# Side-chain swaps in a nanobody against a *Timonella senegalensis* GTPase

The target was an EF-Tu/IF-2/RF-3 family GTPase from *Timonella senegalensis*.

Target sequence: MGWFTRRKAEAPTVPGVPFVFLVEDLFIITGRGQVFTGKVESGTIAVGQRVNVNVSGHNFPAVVSGLEKFAEKATAASAGEVVGVLLKGLDPEAVPRVTLGSDNYIDASAIKNIQITQA

Starting nanobody sequence: QVQLVESGGGLVQAGGSLRLSCTASGRTSSINSMAWFRQAPGKEREFLATVYLSSGFTYYMDSVKGRFTISRDKGKNTVYLQMDSLKPEDTAVYYCTARKPGQLGFIYWGQGTQVTVSS

Predicted structure:
Amino acid sequence: MGWFTRRKAEAPTVPGVPFVFLVEDLFIITGRGQVFTGKVESGTIAVGQRVNVNVSGHNFPAVVSGLEKFAEKATAASAGEVVGVLLKGLDPEAVPRVTLGSDNYIDASAIKNIQITQA
Amino acid sequence: QVQLVESGGGLVQAGGSLRLSCTASGRTSSINSMAWFRQAPGKEREFLATVYLSSGFTYYMDSVKGRFTISRDKGKNTVYLQMDSLKPEDTAVYYCTARKPGQLGFIYWGQGTQVTVSS
């Protein structure tokens, strides 16, 4: 019986424990990328997990590459926890940007409409 | 229209400690987080740590985690950087910075305070 033949799709995902991470802000660290700060509203988010980044109703796939809780690296975070989330593989255009002079901004209304959920 | 004033820099021997402080004034209701950067001679500015003024959430670079602590004085637009176990390679100008919600980078910068760690 050929249970897991090779496919173009990603390896099997962890079965669906739903989670919702509400993004409150983000900033960029040179050499690390974007840090999405916010709160886990429900469920558990974990390093290595495939996720959807929902920006104003559009989903963009990514993988959690890191979690930071109050000065500690973490492998997971659960409902009620405030964390910084690092992602890899996110489309660089997923979050709209505005340049004013030499500064880059994300529209504040766009930030309010960003969630990260299980893929 | 936000002014940042750092204090607390100086000369210290290796293994010693310093506490930097930074007070924001002006239109401070427009900022949501403050941070510390440093710049050693001939090097690019290096992000060290940030704190969110309302929630108290903190994020640190690995290079300083465990030795440096960022904190804020709740209700006063003042942040601190406690630097312990100082090394000669920590010698740099230390900058207090701040950003608005949605700003990808930090737009308000202090004049900097020199920290010199002798061996």
């Amino acid at each position: 019986m050929g249970w897991f033949t090779r496919r173009k799709a990603e390896a099997p995902t962890v079965p669906g424990v739903p989670f919702v991470f509400l993004v409150e802000d983000l900033f960029i660290i040179t050499g690390r990328g974007q840090v999405f700060t916010g709160k886990v509203e429900s469920g558990t988010i974990a390093v290595g997990q495939r996720v959807n980044v929902n920006v104003s109703g559009h989903n963009f796939p990514a993988v959690v590459s890191g979690l930071e809780k109050f000065a500690e690296k973490a492998t997971a975070a659960s409902a009620g926890e405030v964390v910084g989330v690092l992602l890899k593989g996110l489309d660089p255009e997923a979050v709209p940007r505005v340049t004013l002079g030499s500064d880059n901004y994300i529209d504040a209304s766009a930030i309010k409409n960003i969630q990260i959920t299980q893929a | 229209q936000v002014q940042l004033v750092e204090s607390g820099g100086g000369l210290v021997q290796a293994g010693g400690s310093l506490r930097l402080s930074c007070t924001a004034s002006g239109r401070t209701s427009s900022i949501n987080s403050m941070a510390w950067f440093r710049q050693a001679p001939g090097k690019e500015r290096e992000f060290l740590a940030t704190v969110y003024l309302s929630s108290g959430f903190t994020y640190y670079m690995d290079s300083v985690k465990g030795r440096f602590t960022i904190s804020r004085d709740k209700g006063k637009n003042t942040v601190y950087l406690q630097m312990d176990s100082l090394k000669p390679e920590d010698t740099a100008v230390y900058y207090c910075t701040a950003r608005k919600p949605g700003q990808l980078g930090f737009i308000y910068w202090g004049q900097g305070t020199q920290v010199t760690v002798s061996s």

None of these binders was made or assayed, so all structures and effects on binding are predictions.

## Round 1: F57V

The CDR2 swap F57V was predicted to weaken binding. In the starting design, the binder's F57 ring lay against target T37, V83 and G84, whereas the valine variant could not be placed reliably. A short, branched side chain probably covered too little of this largely nonpolar patch. The starting design remained the current lead.

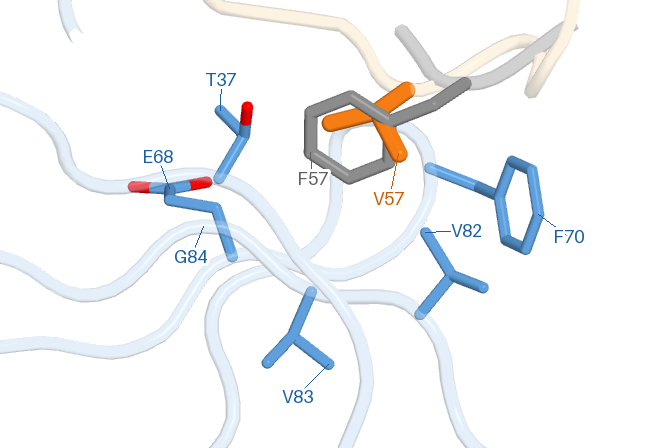
F57V, with the old side chain in gray, the new one in orange and target residues, including T37, V83 and G84, in blue. Here and below, any dashes link polar atoms that lie close in one sampled model; only those that persist from model to model count as bonds in the text.

## Round 2: T58W/Q103V

With T58W/Q103V, predicted binding was reduced, and the pair was dropped. Binder T58 had only grazed target F70 and A71, while binder Q103 had rested against target Y105 and hydrogen-bonded to it. Valine cannot make a side-chain hydrogen bond, and tryptophan may have been too bulky, but no dependable structure emerged to support either explanation.

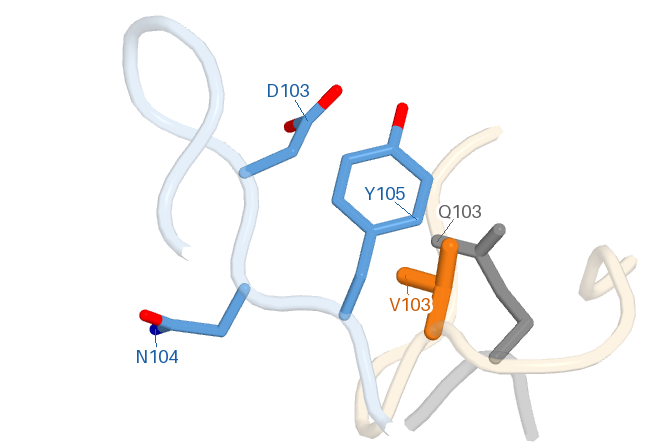
Binder Q103V beside target D103, N104 and Y105.

## Round 3: N32T/T58I

N32T/T58I was computed to be unfavorable and was not kept. In CDR1, N32 had formed a hydrogen bond with target D25, which the shorter threonine might not reach. The variant's placement was uncertain, however, and isoleucine at the lightly engaged position 58 could also have been responsible.

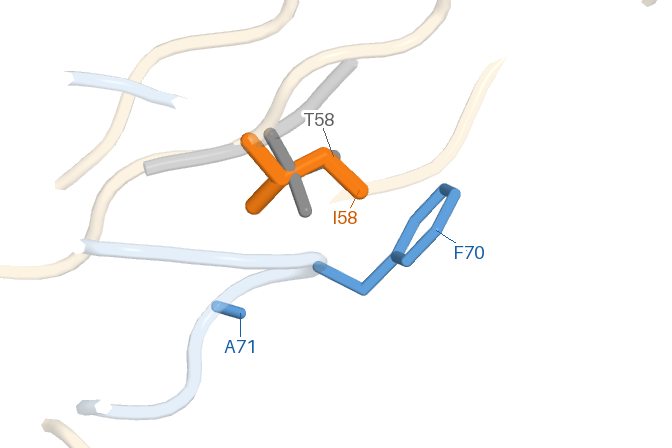
Binder T58I next to target F70 and A71.

## Round 4: P101S/G102Q

Predicted binding was essentially unchanged by the CDR3 pair P101S/G102Q. Serine, like proline, only brushed target D25. Binder Q102 kept glycine's backbone hydrogen bond to target I106, lost the one to D25 and gained contact with I111. The loss and gain may have offset each other, and the starting design was retained.

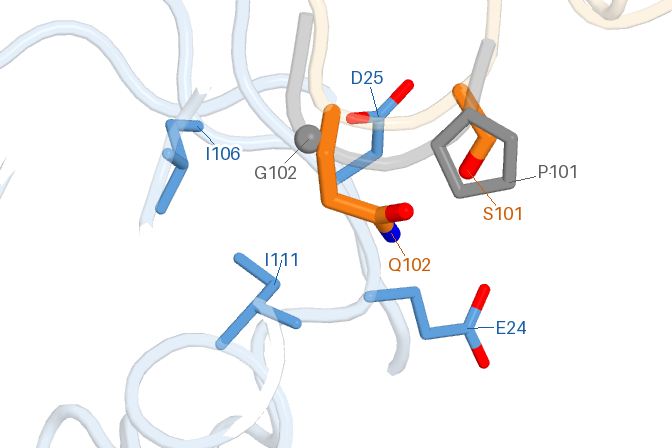
Binder P101S/G102Q with target E24, D25, I106 and I111.

## Round 5: Y59F/R99L

The Y59F/R99L variant was predicted to bind far more weakly and was discarded. Binder Y59 had contacted target F27, I29, V35 and E68 and hydrogen-bonded to R32. Binder R99 had made a salt bridge with target D25, a hydrogen bond to the L26 backbone and a contact with F27. The pair removed both a hydroxyl and a positive charge, and their separate costs could not be judged, nor the complex modelled with confidence.

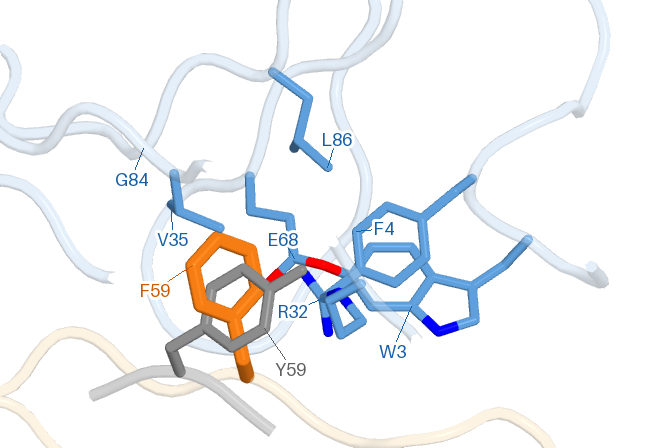
Binder Y59F among target residues including R32, V35 and E68.

## Round 6: R99Y/G102N

R99Y/G102N was expected to hurt binding severely, so the current lead stood. Tyrosine could not reproduce arginine's salt bridge to target D25, and asparagine added bulk where the binder's backbone had bonded to target D25 and I106. No reliable binding mode was found. Since position 102 had tolerated glutamine in round 4, the lost charge was the likelier cause.

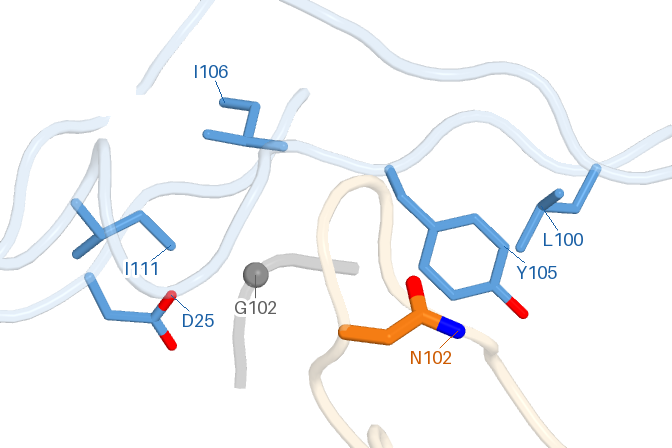
Binder G102N, laid onto the earlier design's pose, near target D25, Y105, I106 and I111.

## Round 7: Y52S/F57L

Predicted binding fell with Y52S/F57L, and neither swap was carried forward. Binder Y52 had hydrogen-bonded to target D25 and T37 while lying against both and against F27. Binder F57 had also touched T37, so the pair stripped two aromatic rings from adjoining surfaces. This plausibly left CDR2 poorly seated, although the new contacts could not be established.

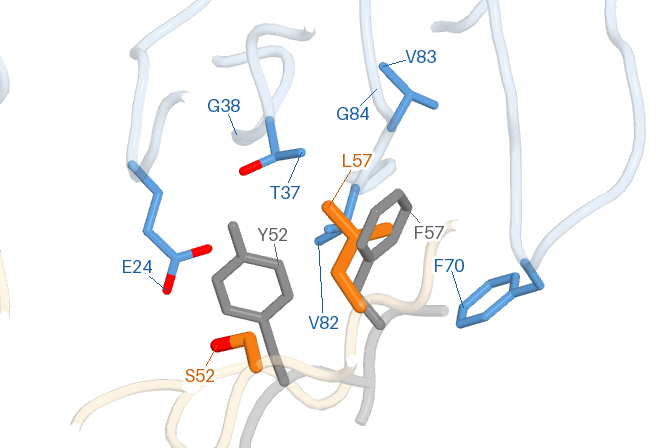
Binder Y52S/F57L with target residues including T37, F70, V83 and G84.

## Round 8: Y52G

On its own, Y52G was predicted to weaken binding and was set aside. Glycine offered neither a ring to cover target F27 nor a hydroxyl for D25 and T37. Although the variant's orientation was unresolved, this single swap suggested that the tyrosine mattered in its own right, through its contacts or by keeping the loop less flexible.

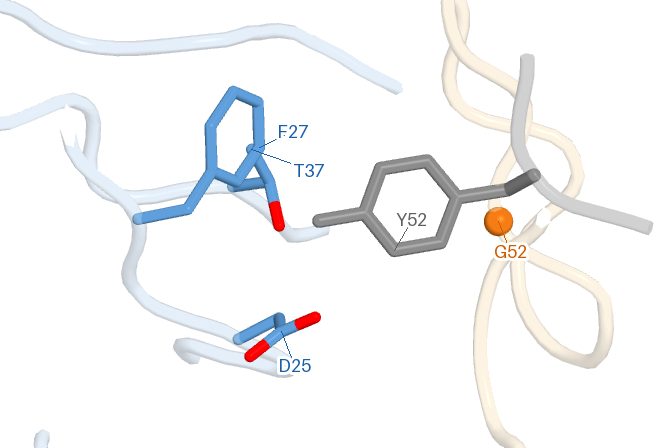
Binder Y52G facing target D25, F27 and T37.

## Round 9: R99K/G105N

The R99K/G105N variant was predicted to bind more tightly and became the current lead. Binder K99 preserved the salt bridge with target D25 and the contact with F27, but gave up the hydrogen bond to the L26 backbone. Binder N105, like the glycine before it, merely skimmed target N104. These contacts did not explain the gain or show which swap produced it. Taken with rounds 5 and 6, they suggested that position 99 needed a positive charge more than arginine itself.

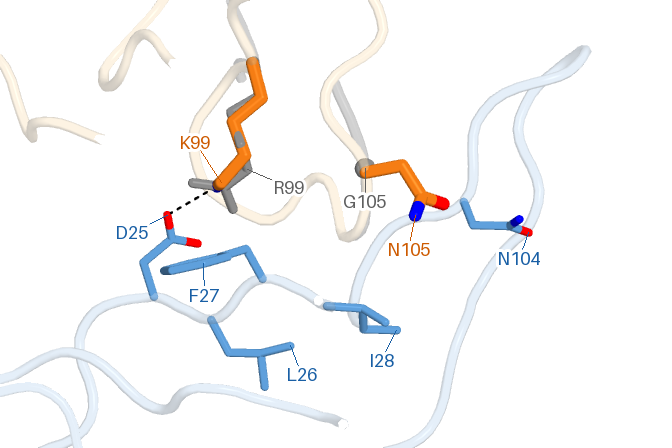
Binder R99K/G105N with target D25, L26, F27, I28 and N104.

## Round 10: S55Y/F57D

S55Y/F57D was computed to be strongly unfavorable and was rejected. In the current lead, S55 sat at the fringe of target F70 and V82, and F57 covered target T37, V82, V83 and G84. The variant gave no trustworthy complex. Burying a carboxylate on this patch would probably be costly, though crowding by the new tyrosine could have contributed.

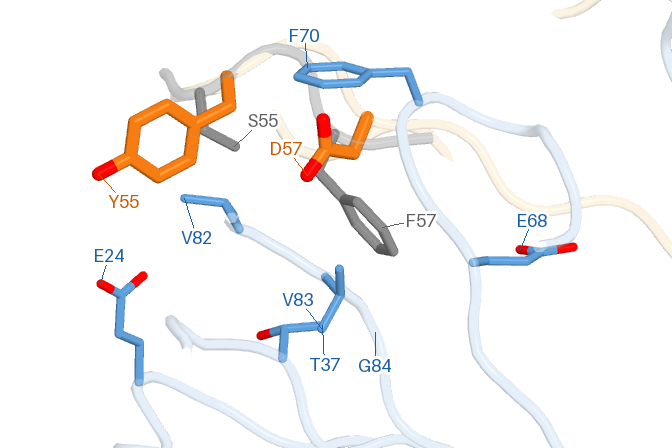
Binder S55Y/F57D near target residues including T37, F70, V82 and V83.

## Round 11: F57L/K100D

F57L/K100D reduced predicted binding and was not adopted. Leucine still reached target T37, V82 and V83 but no longer G84, and binder position 100 had no persistent contact as either residue. Elsewhere, binder Y59 lost contact with target L86, and binder D62 came close to the like-charged target E68. Thinner packing and charge repulsion were both plausible causes.

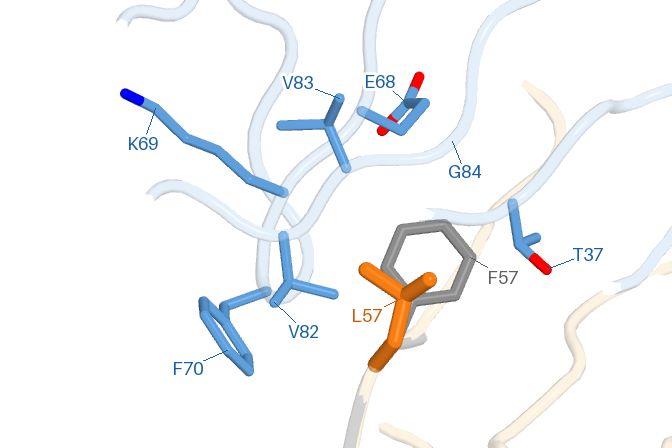
Binder F57L with target residues including T37, V82, V83 and G84.

## Round 12: I31V

I31V left predicted binding about the same. Neither isoleucine nor valine at this CDR1 position engaged the target steadily, so the missing methyl group presumably mattered little. A backbone hydrogen bond appeared between binder T58 and target A71 without evident benefit, and the current lead kept I31.

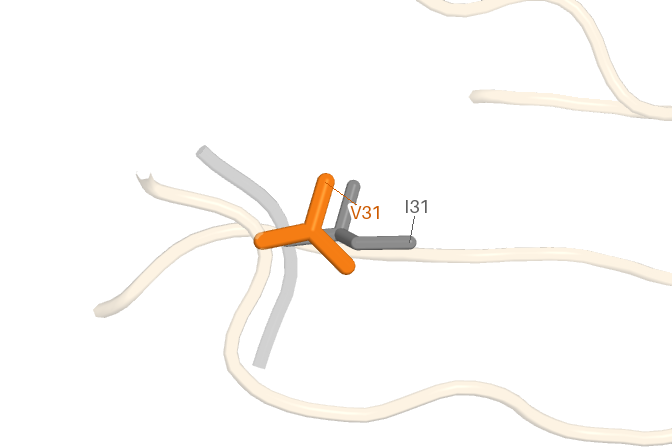
Binder I31V, with no target residue close enough to be drawn.

## Round 13: N32D/S55D

N32D/S55D was predicted to weaken binding greatly and went no further. Binder N32 had hydrogen-bonded to target D25, so an aspartate there would set two carboxylates side by side. S55D added another negative charge near the nonpolar target F70 and V82. Either could have been damaging, and the variant's geometry was too uncertain to interpret.

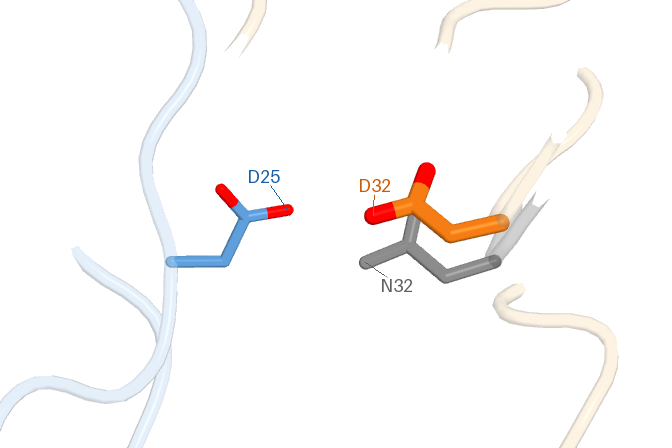
Binder N32D beside target D25.

## Round 14: F57S/N105Y

Predicted binding was sharply reduced by F57S/N105Y, leaving the current lead in place. Serine removed the ring that had covered target T37, V82, V83 and G84, while tyrosine enlarged a residue that had scarcely met target N104. No convincing arrangement was obtained. The loss fitted earlier results with smaller residues at position 57, but a cost from the tyrosine could not be excluded.

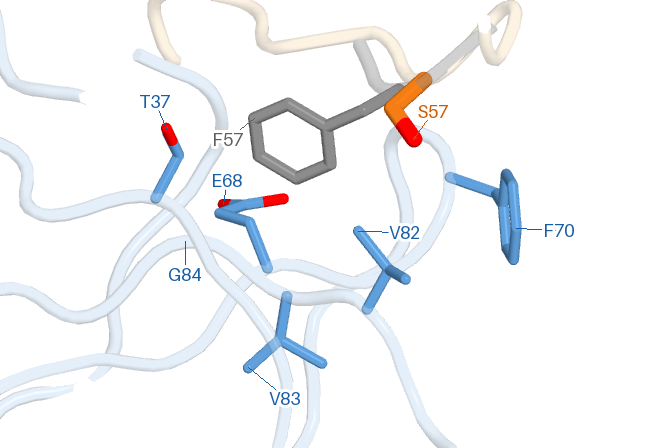
Binder F57S opposite target residues including T37, V82, V83 and G84.

## Round 15: S33A

S33A was expected to help binding and joined the current lead. Neither serine nor alanine at this CDR1 position made a lasting contact with the target, so the contacts offered no explanation. An indirect effect on the loop carrying binder N32 was possible but remained conjecture.

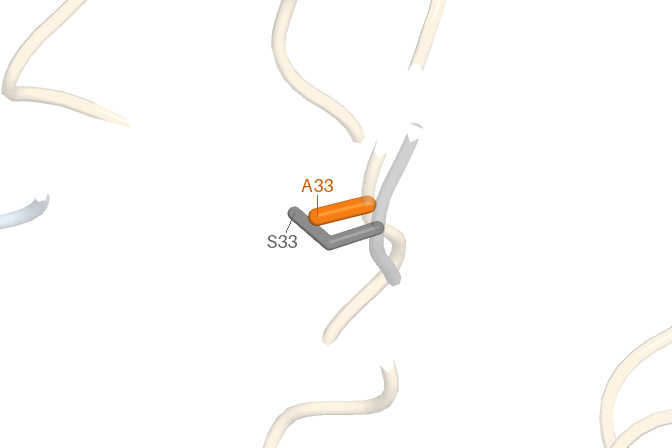
Binder S33A, with no target residue near enough to show.

## Round 16: I31V/P101L

I31V/P101L was predicted to strengthen binding, and both swaps were carried forward. Where proline had only brushed target D25, binder L101 settled against D25 and the helical residues A108 and I111. Binder Q103 also gained a hydrogen bond to target D103. V31 still made no steady contact and had been neutral alone in round 12, so the leucine's added hydrophobic packing was the probable source of the gain.

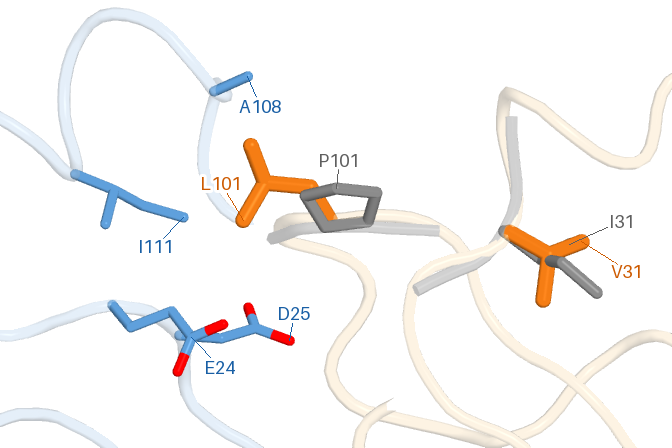
Binder I31V/P101L with target E24, D25, A108 and I111.

## Round 17: F57V

Applied to the current lead, F57V was again computed to be unfavorable and was not kept. Valine touched target F70 and V82 but lost T37, V83 and G84. Binder Y59 took up contacts with target T37 and G84, including a hydrogen bond to the G84 backbone, while giving up I29 and its bond to R32. Binder M61 also lost target I29. The tyrosine appeared to fill the vacated space at the expense of its former partners.

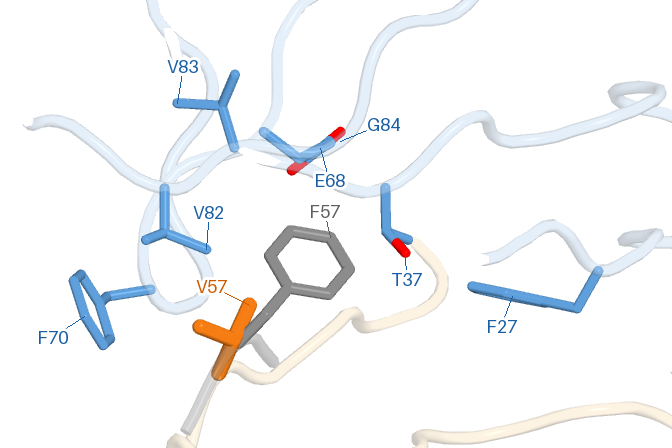
Binder F57V among target residues including T37, F70, V82, V83 and G84.

## Round 18: F57W/Y59F

Predicted binding was improved by F57W/Y59F, which became the current lead. Binder W57 kept target T37, V82, V83 and G84, added F27 and F70, and hydrogen-bonded to the E68 backbone. Binder F59 retained target I29 and E68 but lost F27, V35 and the hydrogen bond to R32. The broad indole, with its NH donor, may have outweighed those losses, although neither swap was tried alone.

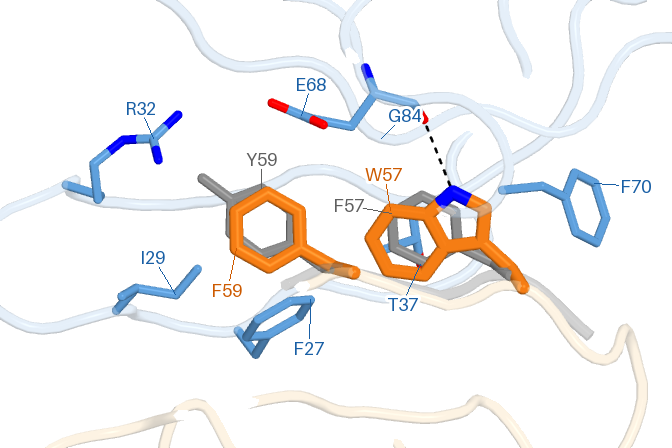
Binder F57W/Y59F with target F27, I29, R32, T37, E68, F70 and G84.

## The resulting design and the target's preferences

The best design overall came from round 18 and carried I31V/S33A/F57W/Y59F/R99K/P101L/G105N. It was predicted to bind far more tightly than the starting nanobody, with a confidently modelled interface.

Final nanobody sequence: QVQLVESGGGLVQAGGSLRLSCTASGRTSSVNAMAWFRQAPGKEREFLATVYLSSGWTFYMDSVKGRFTISRDKGKNTVYLQMDSLKPEDTAVYYCTAKKLGQLNFIYWGQGTQVTVSS

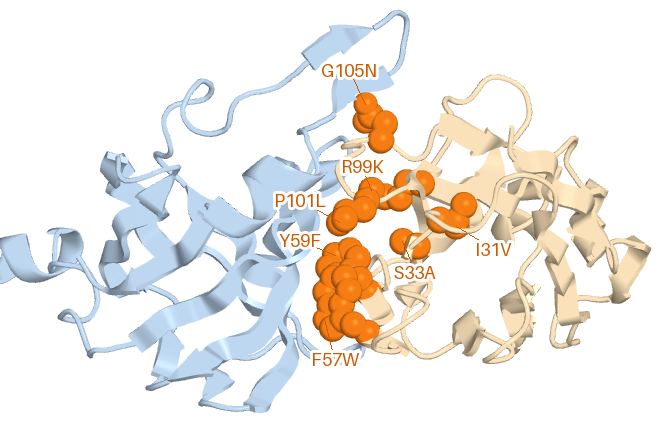
The whole final complex, with the target in pale blue, the binder in pale orange and side chains that differ from the start as orange spheres.

The predictions favored a binder that surrounded target D25 with complementary groups: a positive charge at position 99 and hydrogen-bonding side chains at N32 and Y52. They also favored a large aromatic residue at 57, over target T37 and V82 to G84, with tryptophan doing best in the company of F59. Leucine at 101 appeared to extend the hydrophobic contact to target A108 and I111.

Other modelled contacts persisted from start to finish, though their individual worth was not isolated. Binder G102 made a backbone hydrogen bond with target I106, and binder L104 did so with I28 and N104 while resting against L26, R97 and I106. Framework F47 and M61 covered target I29, and framework D62 and K65 formed salt bridges with target K73 and E68, respectively.

The predictions disfavored shrinking the aromatic side chains at binder positions 52 and 57. On the evidence of paired swaps only, they also argued against removing the positive charge at 99 or placing acidic residues beside target D25 or the nonpolar surface around target F70 and V82.